Q: The target is glutaredoxin from Gammaproteobacteria.

Target sequence: MTAESSASSGQPPIVVYQSPLCPFCHFAKRLLKKRGLEFESINVQLSAAKRDEMIQRAKRLTVPQIFIGETHVGGYDELAALDRDGRLMPLVEAEARRAAGEPPVEGA

Starting minibinder: SKEIRLISRDMKRDVRKVLEENPKDARIIRRDHKRAWRIIFKEMPGDPPREAREYRKIFRDILEMIEEVVRQN

A model of the two together, with the target as the first chain:
Amino acid sequence: MTAESSASSGQPPIVVYQSPLCPFCHFAKRLLKKRGLEFESINVQLSAAKRDEMIQRAKRLTVPQIFIGETHVGGYDELAALDRDGRLMPLVEAEARRAAGEPPVEGA
Amino acid sequence: SKEIRLISRDMKRDVRKVLEENPKDARIIRRDHKRAWRIIFKEMPGDPPREAREYRKIFRDILEMIEEVVRQN
């Protein structure tokens, strides 16, 4: 993946389910910000409805849970591994193409 | 560093709010705080000692906030 000169008019929607008590949640959010990514931060500590939403989408009970477009990344460990492997920004690009209506048919 | 200072600010604000809204849970919050940071300190590499001191200060500052609520409840 080259530097972020991507021609997409926006990034995909990125959602982070998180709790204010969770240091890994704060680490995940800082990692995304360091990469210039914007995201919606959903506080599950203060909302039972948002916690139920996380469980339904992620099939997981723990925070953080990160979604990049339609891809469920997982928690901080998974996000950090993607970043260390240089695979975070290619995933963001692929999901941006999906959000713009480009099919991911070949060579996925 | 700037990232560590931002983490510190945000986490202190958030934890204070949770403690204010849930003072009866302070002992559980203390246990969870210690458990979470133990993992972080175990996984923290031999990066510059100044960063290690900054993370340790965050942990201690927040623990002090929790302990105050524990004493009052």

A: Every structure and every shift in binding discussed here is a computed prediction, not a measurement.

Q: What does E3Q/I7W/E21I/Y55S do? The binder's Glu3 forms a salt bridge with target Arg30, its Ile7 meets target Phe27 and Arg30, its Tyr55 meets Phe27, and its Glu21 has no lasting partner.

A: The variant ranks far worse than the start, which remains the incumbent. It cannot be placed reliably on the target. Tryptophan may crowd Phe27 while serine withdraws support, but no single edit can be blamed.

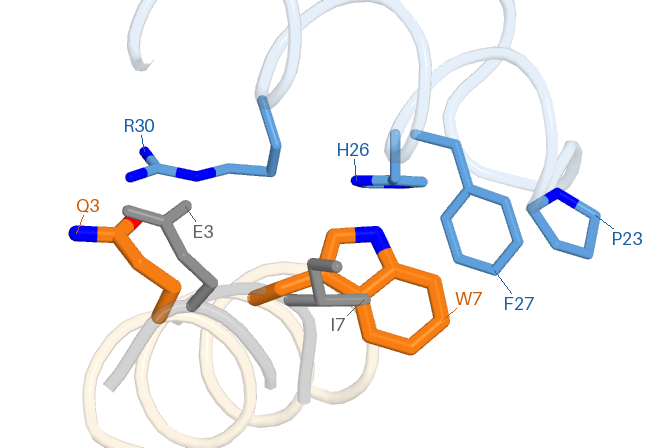
I7W and E3Q near target Pro23, His26, Phe27 and Arg30, with old side chains gray, new ones orange and target residues blue. The close-ups each come from a single predicted structure, whose polar contacts are dashed; the text follows the consensus of the predictions, so the two can differ.

Q: And V18L? In the binder's first helix, Val18 rests against target Pro20.

A: This is predicted to boost binding greatly, and the variant becomes the incumbent. Leu18 reaches Pro20, Leu21 and Gln45 in the target's loops, while binder Val15 gains target Pro20 and binder Asp25 gains target Leu46. The longer hydrophobic side chain probably fills space that valine leaves open.

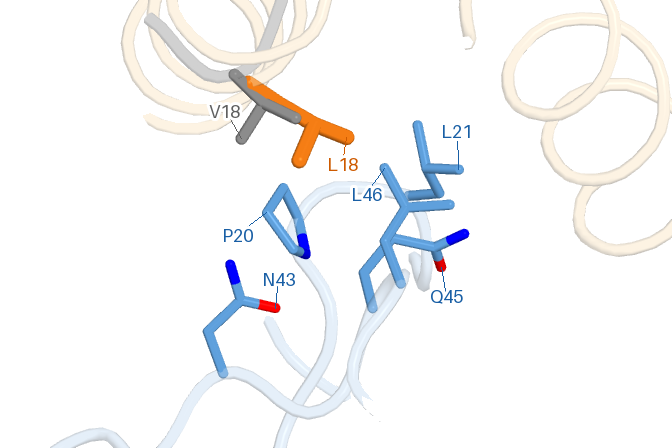
V18L beside target Pro20, Leu21, Gln45 and Leu46.

Q: With Leu18 carried forward, what about D10S/L18P/D25N/E43D? Binder Leu18 and Asp25 hold those loops, Asp10 pairs with target Lys33, and binder Glu43 grazes target Phe24.

A: It ranks far worse, with no dependable bound structure. Proline likely disrupts the helix and removes leucine's packing, though the other edits may contribute.

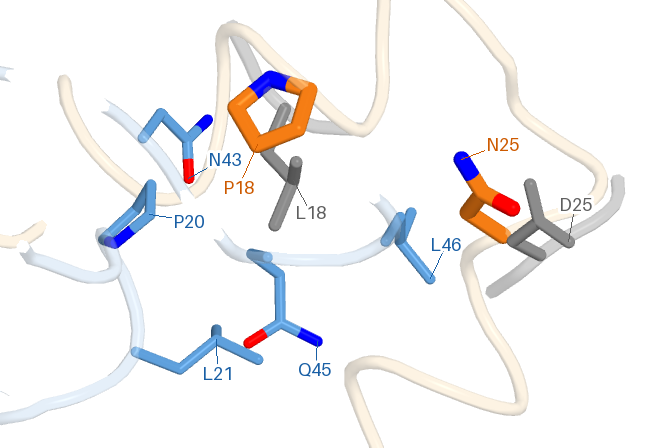
L18P and D25N near target Pro20, Leu21, Gln45 and Leu46.

Q: How does I7V fare, shortening the binder side chain that touches target Phe27 and Arg30?

A: It ranks about level, so Ile7 stays. Val7 meets target Pro23, His26 and Phe27, and binder Asp10 switches from target Lys33 to Arg30. This patch seems to accommodate a smaller hydrophobic residue by rearranging contacts.

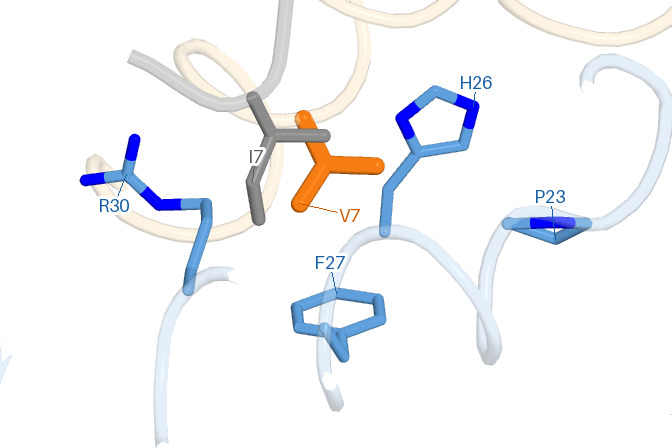
I7V among target Pro23, His26, Phe27 and Arg30.

Q: What about D10E/D25M/I29F/D32E? Binder Asp10 pairs with target Lys33, binder Asp25 and Ile29 share target Leu46, Ile29 also meets target Leu21, and binder Asp32 hydrogen-bonds to target Gln45.

A: Predicted binding hardly moves, and the incumbent stands. Each new residue keeps the old partners, and Glu10 adds a salt bridge to target Arg30. The edits largely preserve charge or packing where it is used, which may explain the tie.

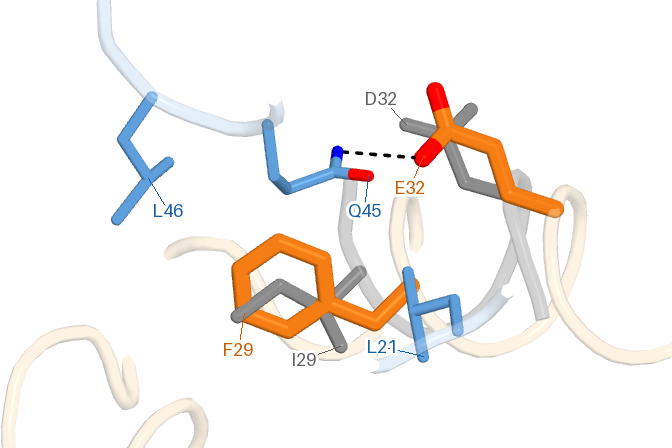
I29F and D32E facing target Leu21, Gln45 and Leu46.

Q: Trp37, in the binder's second helix, lies against target Pro23. What happens with W37L?

A: The edit is predicted to diminish binding sharply. Leu37 makes no consistent contact with the target, and binder Leu18 and Ile40 lose target Leu21 and Phe27, respectively. Aromatic rings sit well against proline, and leucine is probably too small to replace that surface.

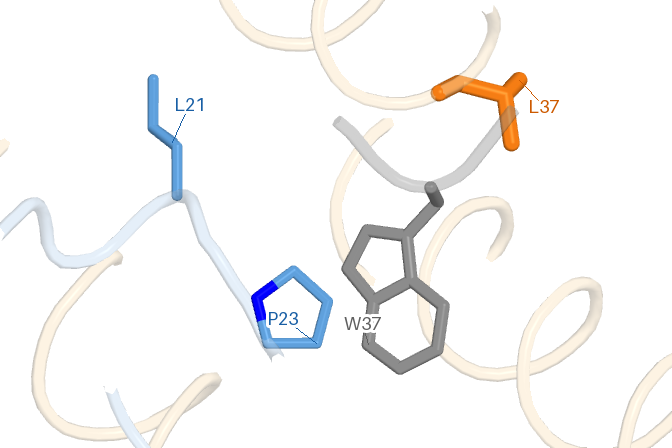
W37L near target Leu21 and Pro23.

Q: And E3T? Binder Glu3 pairs with target Arg30 and leans on target Lys34.

A: The ranking is essentially unchanged, and Glu3 stays. Thr3 has no lasting target partner, suggesting that this salt bridge near the binder's end is dispensable.

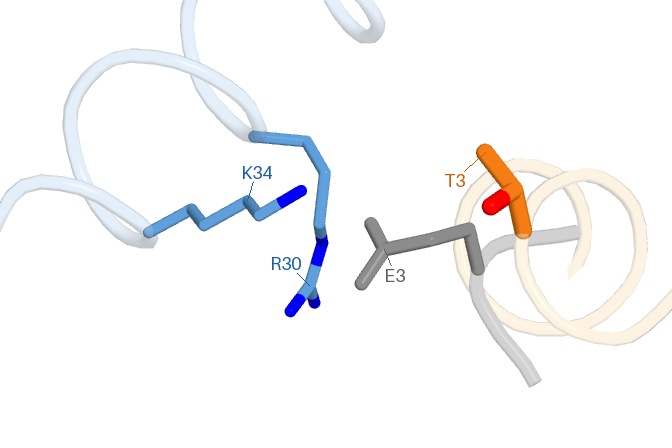
E3T beside target Arg30 and Lys34.

Q: Binder Asp14 touches the target's Pro20 and His26 and forms a salt bridge with its Lys29. What does D14I do?

A: That variant ranks far worse, and its position on the target is uncertain. A branched hydrophobic side chain may be a poor match for the polar His26 and Lys29.

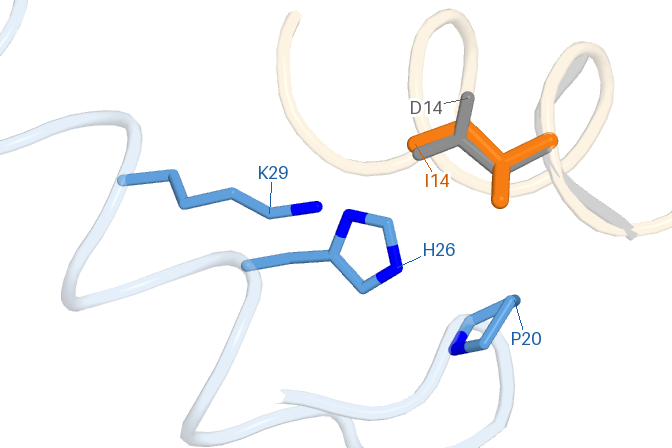
D14I near target Pro20, His26 and Lys29.

Q: How about E3D/L6Y/D10L/A36I? Binder Glu3, Leu6 and Asp10 line the target's basic patch of Arg30, Lys33 and Lys34, while binder Ala36 just brushes target Leu21 and Pro23.

A: It ranks alongside the incumbent without replacing it. Asp3 and Tyr6 keep Arg30, Leu10 skims target His26, and Ile36 settles against target Leu21 and Cys22. Binder Asp14 loses its contacts, including the bridge to target Lys29, so added packing may be offsetting lost polar interactions.

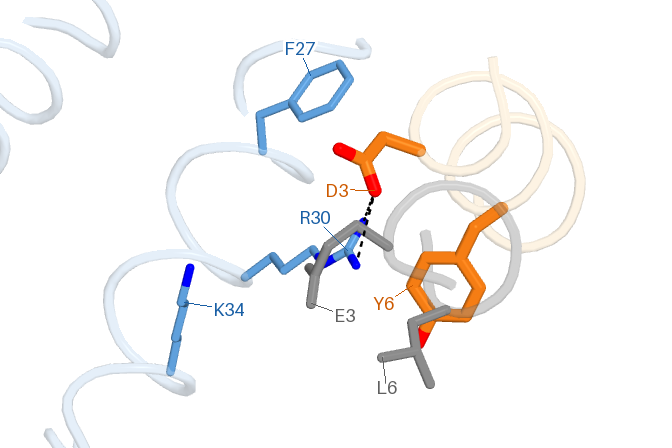
E3D and L6Y alongside target Phe27, Arg30 and Lys34.

Q: And E3N/D10N/D25L/A36L? Binder Glu3 and Asp10 bridge to that basic patch, while binder Asp25 meets target Leu46 and binder Ala36 lies close to target Leu21 and Pro23.

A: Together these are predicted to diminish binding greatly, and no trustworthy placement emerges. Removing two acids opposite a positive surface could be costly, or Leu36 could fit badly; the effects cannot be separated.

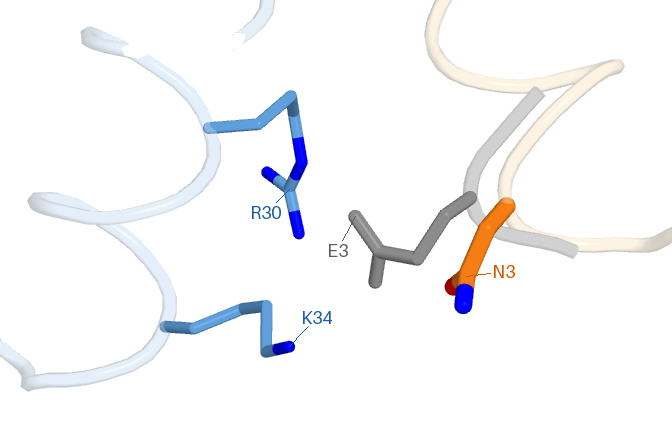
E3N beside target Arg30 and Lys34.

Q: What does D14K do to the binder's aspartate beside target Pro20, His26 and Lys29?

A: The variant ranks far worse. Lys14 still touches His26, but loses Pro20 and brings a positive charge close to Lys29. Attraction probably turns into repulsion.

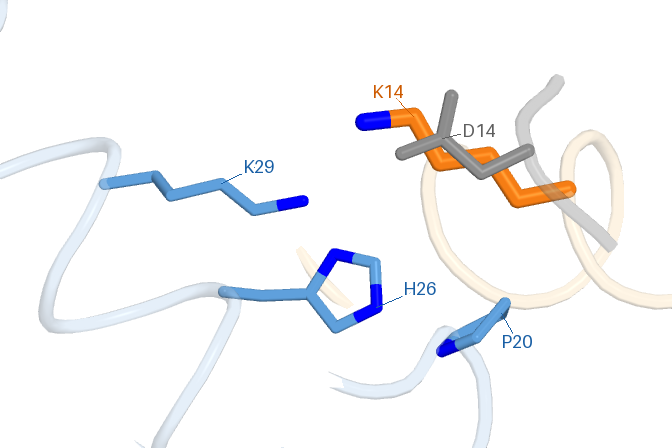
D14K near target Pro20, His26 and Lys29.

Q: Binder Asp32 hydrogen-bonds to target Gln45. How does D32A fare?

A: It is predicted to diminish binding steeply, leaving the bound arrangement unresolved. Alanine's side chain cannot hydrogen-bond, whereas glutamate keeps that bond in the earlier tied variant. The link to Gln45 therefore seems to help anchor the second helix.

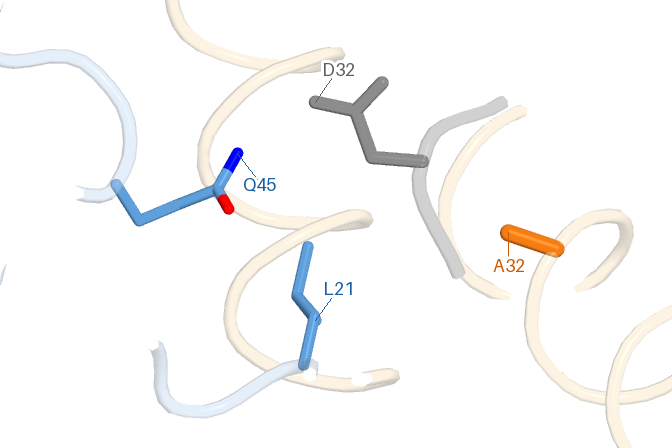
D32A facing target Leu21 and Gln45.

Q: What about E3D/L6Q/I7Y/M11Q? Binder Glu3, Leu6 and Ile7 surround target Arg30, and binder Met11 nestles among target Leu21, Pro23 and His26.

A: This ranks far worse and yields no reliable complex. Putting polar glutamine into Met11's largely hydrophobic site is a plausible cause, but that edit is not isolated.

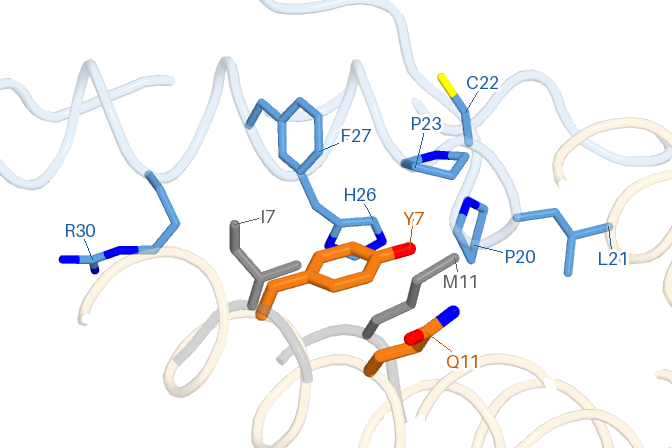
M11Q and I7Y among target Leu21, Pro23, His26, Phe27 and Arg30.

Q: And L6E, where binder Leu6 lies along target Arg30?

A: It ranks worse. Glu6 keeps touching Arg30 and adds a salt bridge to it, while binder Ile40 loses target Phe27. An exposed charge pair may not repay the loss of hydrophobic packing.

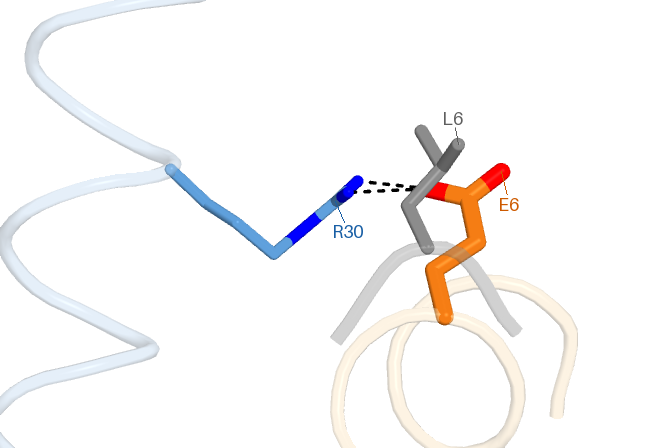
L6E next to target Arg30.

Q: What does E3D do by itself, where binder Glu3 pairs with target Arg30 and touches target Lys34?

A: It ranks about the same and is not kept. Asp3 moves its salt bridge to Lys34, consistent with a tolerant position.

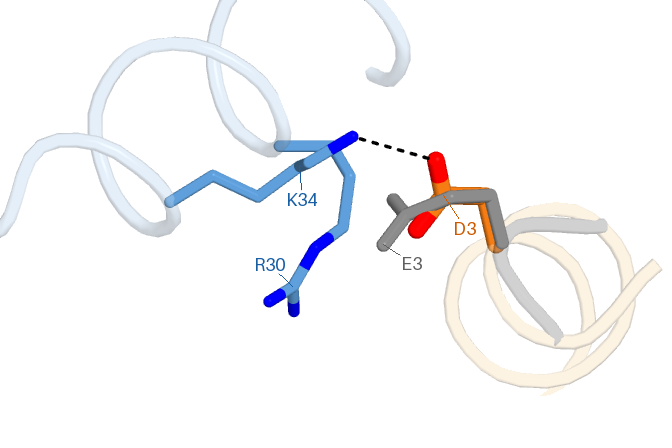
E3D beside target Arg30 and Lys34.

Q: And D14N, at the binder's aspartate beside target Pro20, His26 and Lys29?

A: It ranks far worse. Asn14 keeps only His26. Asparagine is nearly aspartate's size, so the loss of negative charge, shared with D14I and D14K, is the likely cause.

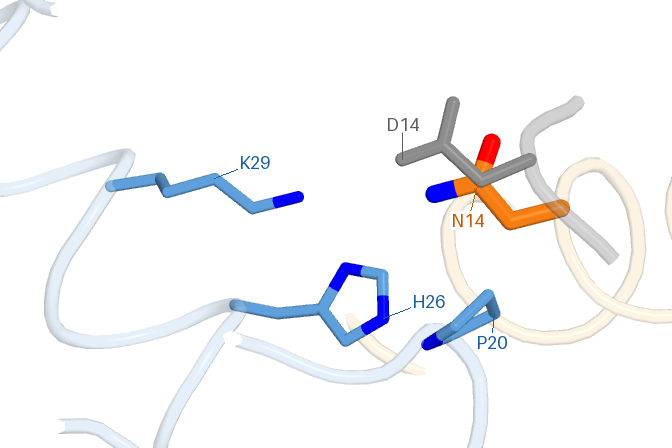
D14N near target Pro20, His26 and Lys29.

Q: What about L6E/I7F/I40F/E43K? Binder Leu6 and Ile7 meet target Arg30, and Ile7 also meets target Phe27. Binder Ile40 covers target Pro23, Phe24 and Phe27, and binder Glu43 only grazes Phe24.

A: The combination is predicted to boost binding and becomes the incumbent. Phe7 contacts target Pro23, His26 and Phe27, and Phe40 keeps isoleucine's partners. Lys43 lies against Phe24 and forms a salt bridge with target Asp77, while Glu6 takes over Arg30 from binder Glu3.

Since L6E alone ranks worse, the gain probably depends on the other edits. Larger rings may cover the target's aromatic patch more fully, and lysine complements Asp77 where glutamate shares its charge. None can be credited individually.

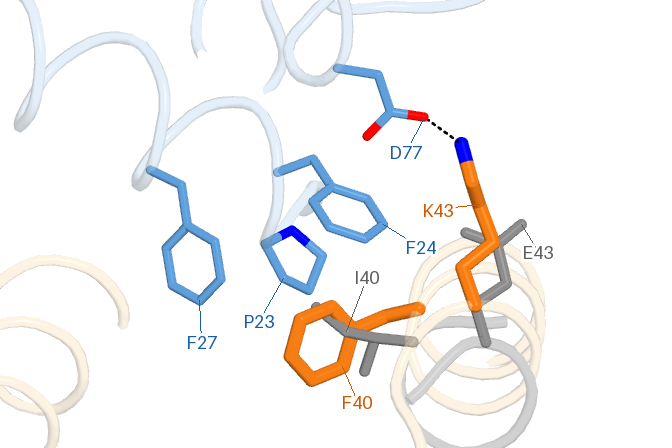
I40F and E43K by target Pro23, Phe24, Phe27 and Asp77.

Q: On that background, what does D25E do? Asp25, in a binder loop, touches target Leu46.

A: Predicted binding stays about the same, so Asp25 remains. Glu25 also touches Leu46, and its extra length apparently adds little.

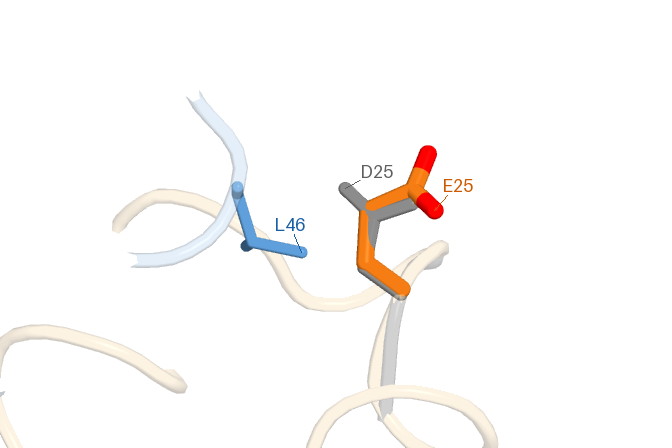
D25E next to target Leu46.

Q: And I28L? Binder Ile28 makes only glancing contact with target Leu46.

A: It ranks about even and is not kept. Leu28 sits more fully against Leu46, and the contacts do not explain why that brings no benefit.

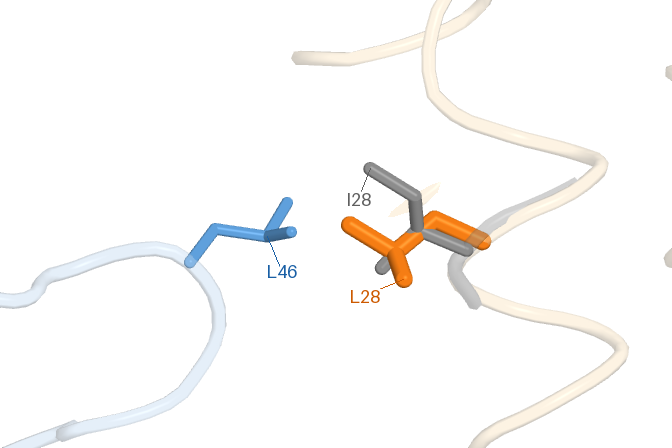
I28L next to target Leu46.

Q: Which design ranks best overall?

A: The one carrying L6E/I7F/V18L/I40F/E43K, which ranks far better than the start and has a confidently modelled interface.

Final sequence: SKEIREFSRDMKRDVRKLLEENPKDARIIRRDHKRAWRIFFKKMPGDPPREAREYRKIFRDILEMIEEVVRQN

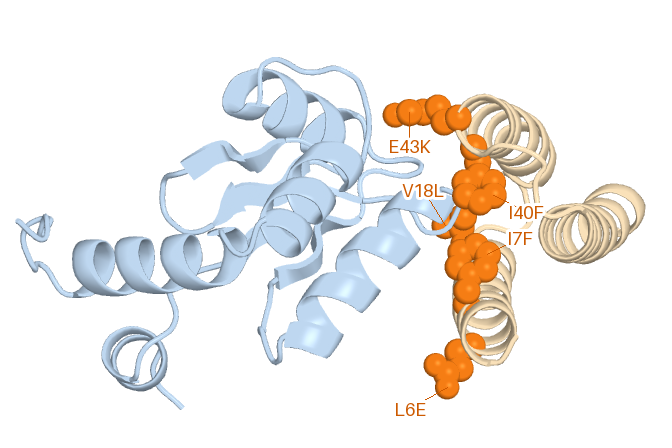
The whole final complex, with the target pale blue, the binder pale orange and the side chains changed by L6E/I7F/V18L/I40F/E43K as orange spheres.

Q: What does this target want from a binder?

A: The predictions favor hydrophobic cover for target Leu21, Pro23, Phe24 and Phe27, supplied by binder Phe7, Met11, Val15, Leu18, Ile29, Trp37, Phe40 and Tyr55. Single edits most clearly support Leu18 and Trp37. Around that core, the predictions favor binder Asp14 near target His26 and Lys29, although its salt bridge does not persist in every model, and a hydrogen-bonding acid at binder position 32 for target Gln45. Binder Lys43 opposite target Asp77 is supported only in combination, while binder positions 3, 25 and 28 allow some variation. The predictions argue against shrinking Trp37 or Asp32, neutralizing or reversing Asp14, making L6E alone and, less certainly, placing proline at 18 or a polar residue at 11.